A histidine on one of the target's helices lay at the center of the site, surrounded by side chains from a nanobody (VHH). The target was the UPF0102 protein B0F88_10422 from Pseudomonadota. Every structure and outcome described here reflects a prediction model's reading of the interface, and none was measured in a laboratory.

Target sequence: MLLTKLKTKAAHLIRGESAEEQAHNFLINQGLKPVNRNFRCKQGELDLIMTDKQTLVIIEVRFRKTDKYGSAAESITPAKQSRIIAATHVYLSTQKTDRPIRFDVVAISGNGGINWIQNAFPA

Starting nanobody: EVQLVESGGGLVQPGRSLTLSCAASGFTGSIFFAGWYRQAPGKQRELVAAISSLGTFYADSVKGRFTISRDNAKNSIYLQMNSLRPEDTALYYCAALDGATRTFYWGQGTQVTVSS

Residues are numbered sequentially along each chain, without an antibody numbering scheme. At the outset the histidine, target His89, was hydrogen-bonded to binder Tyr37 and flanked by binder Phe33, Leu47 and Ala50. Each round was compared with the parent sequence, meaning the best design up to that point.

Round 1 made the substitution R102M in CDR3, where binder Arg102 had grazed target Pro100, Ile101, Arg102, Asn119 and Pro122. The variant ranked lower and was dropped. The model could not place it reliably, and the arginine's faint contacts did not explain the loss.

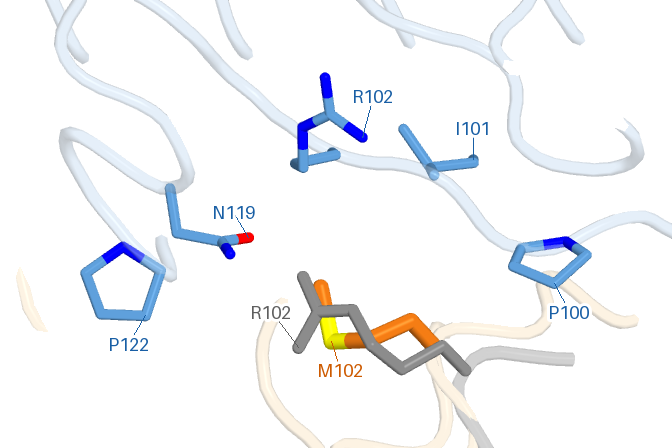
R102M near target Pro100, Ile101, Arg102, Asn119 and Pro122, with the old side chain gray, the new one orange and target residues blue. Here and below, any dashes link polar atoms that lie close in one sampled model; some don't hold up in repeat predictions, and the text doesn't count them.

Round 2 tested S52V in CDR2, at a serine in light contact with target Ile85 and Ala123. Computed binding went down, so Ser52 stayed. No dependable pose emerged; a branched, nonpolar valine may have fitted poorly in a space suited to a small hydroxyl.

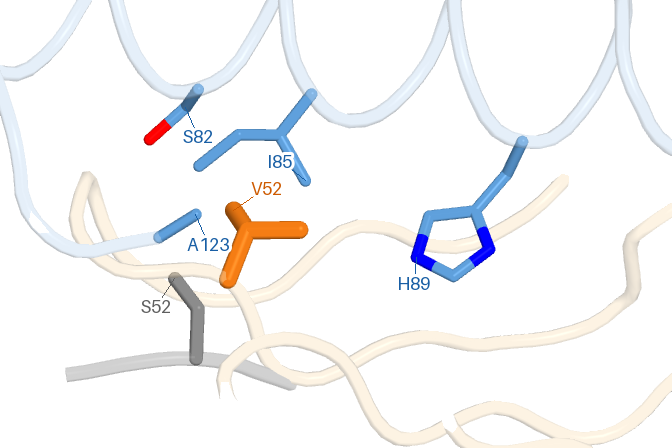
S52V laid onto the parent's pose, near target Ser82, Ile85, His89 and Ala123.

In round 3, F57V replaced a CDR2 ring that had rested against target Gln43 and Ala86. The calculation favored the variant, which became the parent sequence. Val57 packed against Ala86 alone. Reduced contact did not itself explain the gain, although a smaller side chain may have let the binder sit more comfortably against the helix.

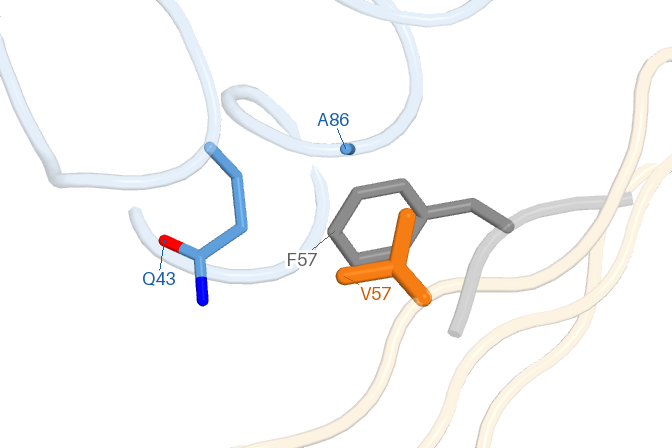
F57V beside target Gln43 and Ala86.

Round 4, Y58F, removed the hydroxyl from a CDR2 tyrosine with no persistent target contact. The ranking was essentially unchanged, and the parent sequence was kept. Phe58 did not engage the target either, consistent with a position outside the interface.

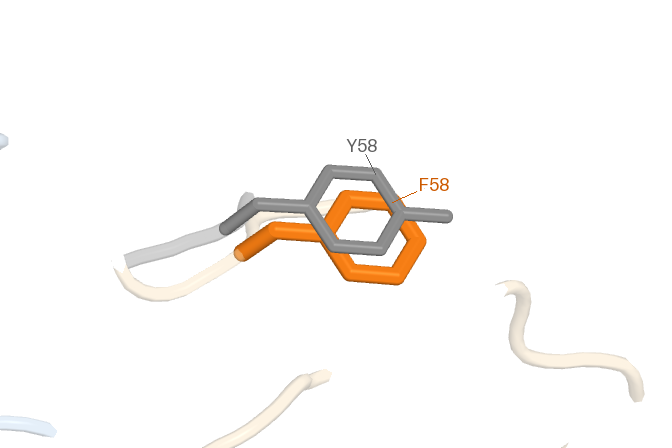
Y58F, with no target residue near enough to be drawn.

Round 5 combined V57Y and F104Y. Binder Val57 had touched target Ala86, while Phe104 in CDR3 had packed against target His89, Leu92 and Ile101 and shared a backbone hydrogen bond with Arg99. By the model, the pair was far less likely to bind, and it was discarded. With no reliable pose, the cause could have been renewed bulk at 57, a hydroxyl in the largely nonpolar surroundings of 104, or both.

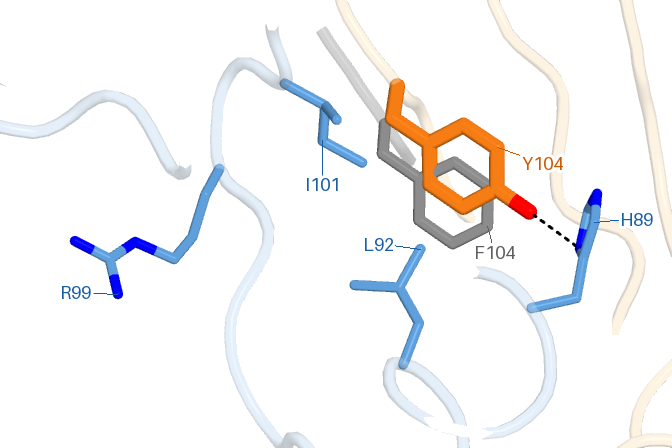
F104Y among target His89, Leu92, Arg99 and Ile101.

Round 6 paired F32V in CDR1 with L54F in CDR2. Binder Phe32 had lain against target Pro122 and Ala123, and Leu54 against target Gln81, Ser82 and Ile85. This design ranked lower, and neither substitution was kept. Phe54 additionally reached target Pro78 and Ala123, but Val32 only brushed Ala123, and binder Phe104 lost its backbone bond to target Arg99. Those losses may have outweighed the wider packing at 54.

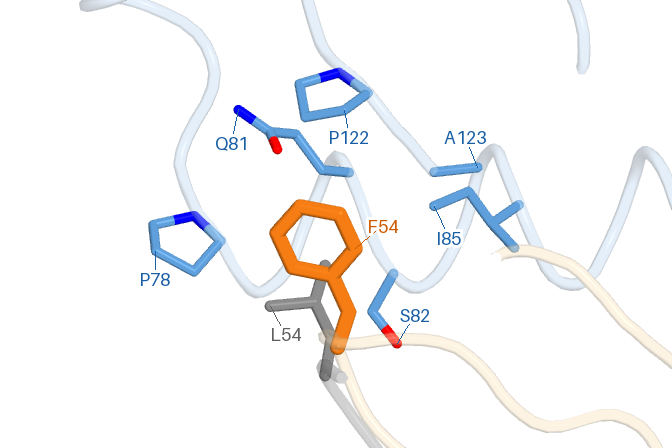
L54F with target Pro78, Gln81, Ser82, Ile85, Pro122 and Ala123.

Round 7 introduced F104N, exchanging the ring that met target His89, Leu92 and Ile101 for a short amide. Computed binding fell sharply, and Phe104 was retained. The model found no convincing complex, probably because asparagine could not cover the hydrophobic patch as the ring had.

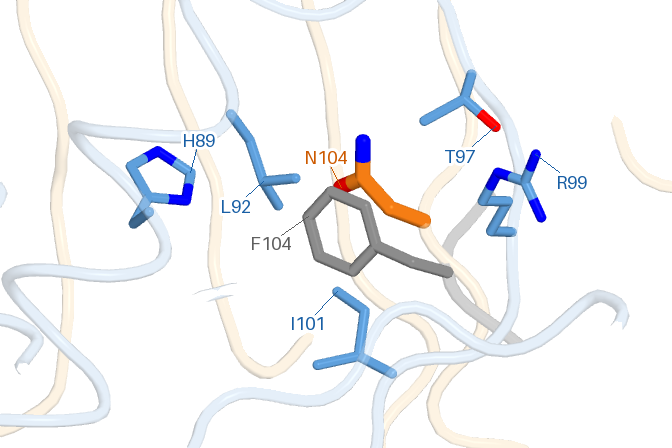
F104N near target His89, Leu92, Thr97, Arg99 and Ile101.

In round 8, G35Q added a side chain to a CDR1 glycine that had just reached target His89. The calculation strongly disfavored it, and it was set aside. Its placement was uncertain, but glycine may have been leaving room for the histidine ring.

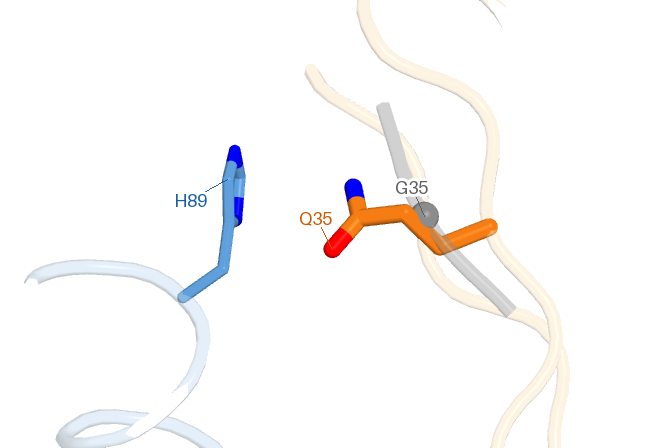
G35Q next to target His89.

Round 9 made A34D at the neighboring alanine, also in marginal contact with target His89. The design ranked far lower and was not kept. No trustworthy pose was obtained. This position usually faces the nanobody's core, so a buried charge may have disturbed the fold beneath the interface.

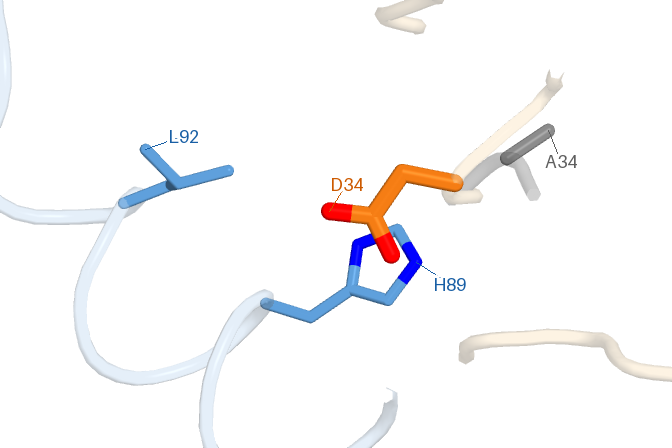
A34D laid onto the parent's pose, near target His89 and Leu92.

Round 10 tried G35R at the binder glycine bordering target His89. The model judged it much less likely to bind, leaving Gly35 in place. The complex was again poorly defined. Since neutral glutamine and charged arginine fared alike, crowding seemed a likelier cause than charge.

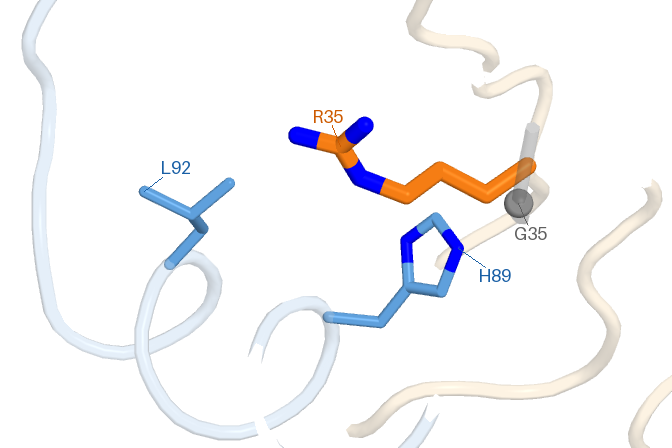
G35R beside target His89 and Leu92.

Round 11 tested R102I. In the current parent sequence, binder Arg102 formed a backbone-to-backbone hydrogen bond with target Ile101. Computed binding dropped steeply, and the substitution was rejected. The variant had no reliable pose. Isoleucine can make the same backbone bond, so the result suggested a role for the arginine side chain itself.

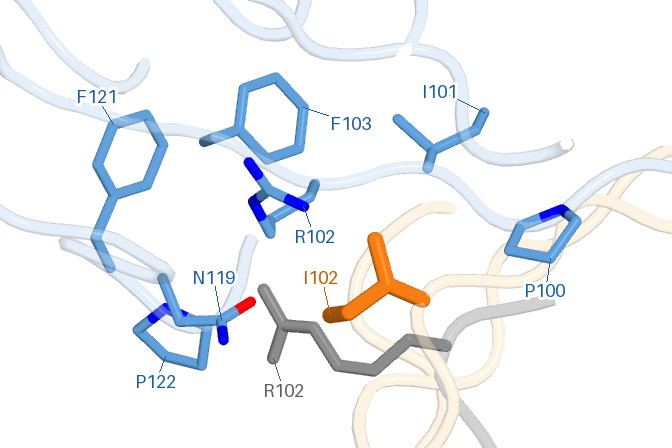
R102I laid onto the parent's pose, with target Pro100, Ile101, Arg102, Phe103, Asn119, Phe121 and Pro122.

Round 12 placed a smaller branched residue opposite target Ile101 with R102V. It too ranked far below the parent sequence, which was retained. The model could not settle on a complex. Methionine, isoleucine and valine had all lost ground, suggesting a preference for arginine's length and polar tip, with flexible methionine the least disruptive replacement.

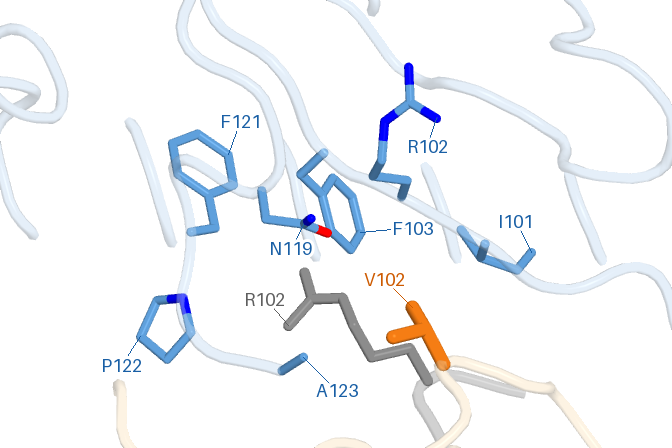
R102V with target Ile101, Arg102, Phe103, Asn119, Phe121, Pro122 and Ala123.

In round 13, T103I altered a CDR3 threonine that had skimmed target Arg99 and Pro100. The calculation strongly favored this design, and it became the parent sequence. Ile103 packed against both residues, plausibly because its larger nonpolar surface matched the proline ring and the aliphatic stem of the arginine.

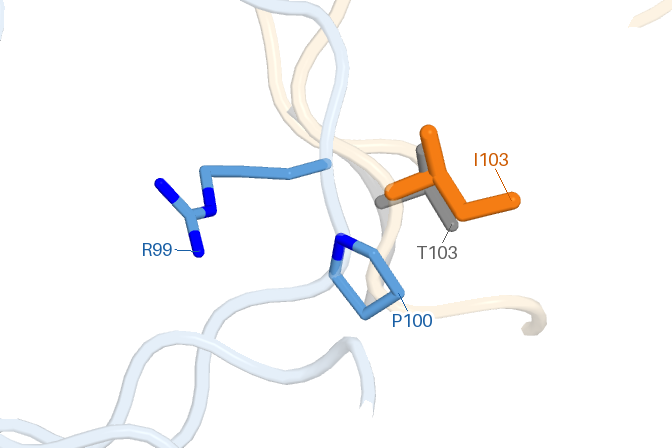
T103I beside target Arg99 and Pro100.

Round 14 brought together F33M in CDR1 and G55S in CDR2. Binder Phe33 had packed against target Ile85, His89 and Phe103, whereas Gly55 had made no lasting contact. Computed binding went up markedly, and both substitutions entered the parent sequence. Met33 kept the ring's partners and added target Thr88 and Ala123, Ser55 hydrogen-bonded to target Ser82, and binder Leu54 gained target Pro78. A flexible methionine may have followed the surface more closely while the serine anchored CDR2, but their contributions were not separated.

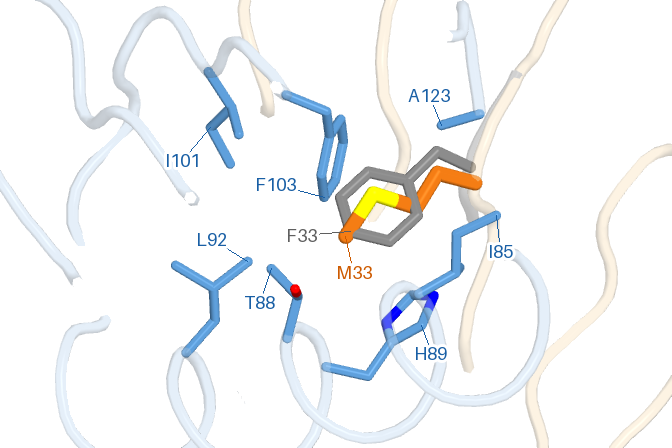
F33M among target Ile85, Thr88, His89, Leu92, Ile101, Phe103 and Ala123.

Round 15, F104W, enlarged the binder ring lying against target His89, Leu92 and Ile101. The variant ranked about level with the parent sequence and was not adopted. Trp104 preserved that packing and the backbone bond to target Arg99. Elsewhere, binder Phe32 gained target Ile85 and Phe121, and binder Arg102 traded packing against Pro122 for a hydrogen bond to Asn119. Binder Met33 and Leu54 lost target Ala123 and Pro78, respectively. The patch apparently had room for a larger aromatic, without net benefit.

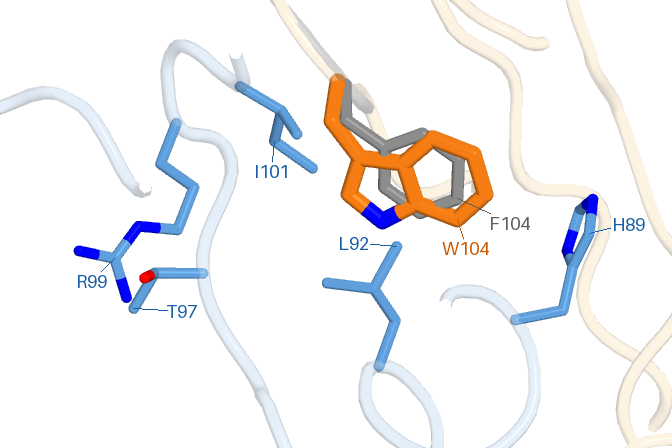
F104W near target His89, Leu92, Thr97, Arg99 and Ile101.

Round 16 combined G29S, at a CDR1 glycine with no regular target contact, and L54G, at the leucine that packed against target Pro78 and Gln81. Binding became far less likely by the model, and both were dropped. Neither new residue engaged the target. Binder Phe32 gained target Ile85 and Phe103, but binder Met33 lost Ala123, and binder Arg102 lost its packing and hydrogen bond with Pro122. Removal of the leucine side chain was the more plausible cause, though it was not tested alone.

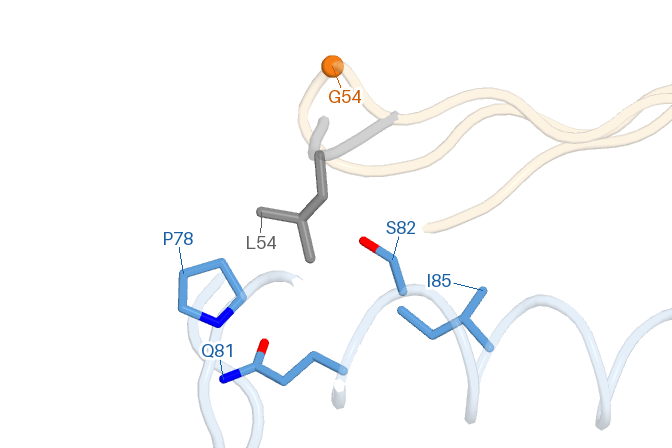
L54G with target Pro78, Gln81, Ser82 and Ile85.

Round 17 paired V57F with F104Y. Binder Val57 now only grazed target Gln43 and Ala86, while Phe104 still met target His89, Leu92, Ile101 and the Arg99 backbone. The calculation disfavored the pair, so the parent sequence stood. Phe57 packed against Gln43 and Ala86. Tyr104 kept His89 and Leu92 and hydrogen-bonded to the histidine, but gave up Ile101 and the bond to Arg99.

Binder Phe32, Leu97 and Arg102 gained packing with target Phe103, Ile101 and Pro100, respectively. Meanwhile binder Met33 lost target Ala123, Ala50 lost His89, and Asp60 lost its salt bridge to target Lys42. Accommodating the hydroxyl, the ring at 57 or both may have shifted the whole interface.

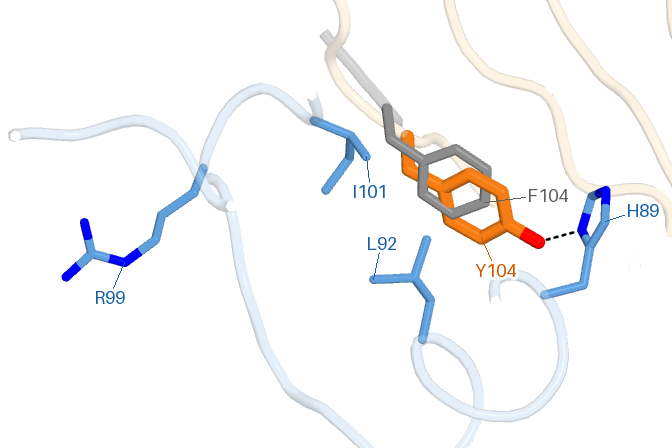
F104Y with target His89, Leu92, Arg99 and Ile101.

In round 18, I103T restored threonine where binder Ile103 had packed against target Arg99 and Pro100. Computed binding held about steady, and Ile103 was kept. Thr103 packed against Arg99 alone. The contacts did not explain why reversing a large gain cost so little; Met33 and Ser55 may have made the interface less dependent on this position.

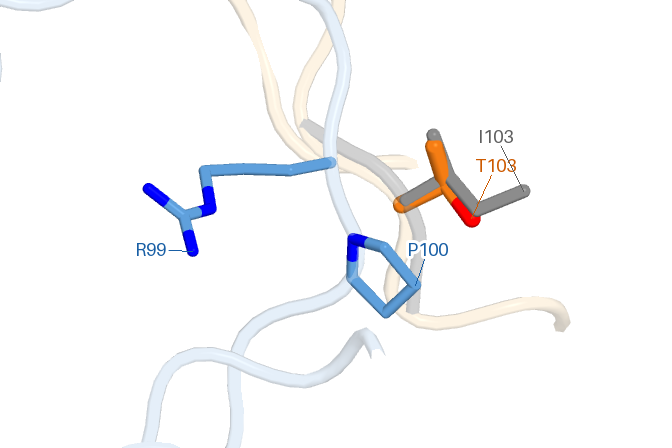
I103T beside target Arg99 and Pro100.

The best design overall came from round 14 and carried F33M, G55S, F57V and T103I. It ranked far higher than the starting nanobody, and its interface was predicted with confidence.

Final nanobody: EVQLVESGGGLVQPGRSLTLSCAASGFTGSIFMAGWYRQAPGKQRELVAAISSLSTVYADSVKGRFTISRDNAKNSIYLQMNSLRPEDTALYYCAALDGATRIFYWGQGTQVTVSS

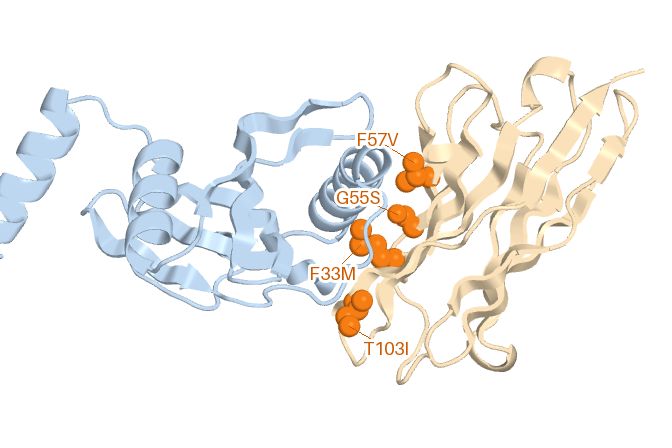
The final complex, with the target pale blue, the binder pale orange and side chains that differ from the start as orange spheres.

Taken together, the predictions favored a binder that enclosed target His89 without crowding it. Binder Tyr37, Leu47 and Ala50 lined this site, and Asp60 paired with target Lys42, although none of these was varied. Along the same helix, the calculation favored flexible Met33 together with hydrogen-bonding Ser55, and compact valine over phenylalanine at 57. The best design also kept hydrophobic Leu54 against target Pro78 and Gln81, and Phe32 against the target's C-terminus.

On the target strand from Arg99 to Ile101, the predictions favored backbone pairing with CDR3, supported by arginine at binder position 102 and a largely nonpolar aromatic, phenylalanine or tryptophan, at 104. Isoleucine at 103 helped greatly in one background and mattered little in another. The calculation disfavored long side chains at 35, aspartate at 34, valine at 52, nonpolar replacements at 102 and asparagine at 104. Tyrosine at 57 or 104, valine at 32, and glycine or phenylalanine at 54 also appeared only in lower-ranked designs, but always alongside another substitution, so the case against each was less certain.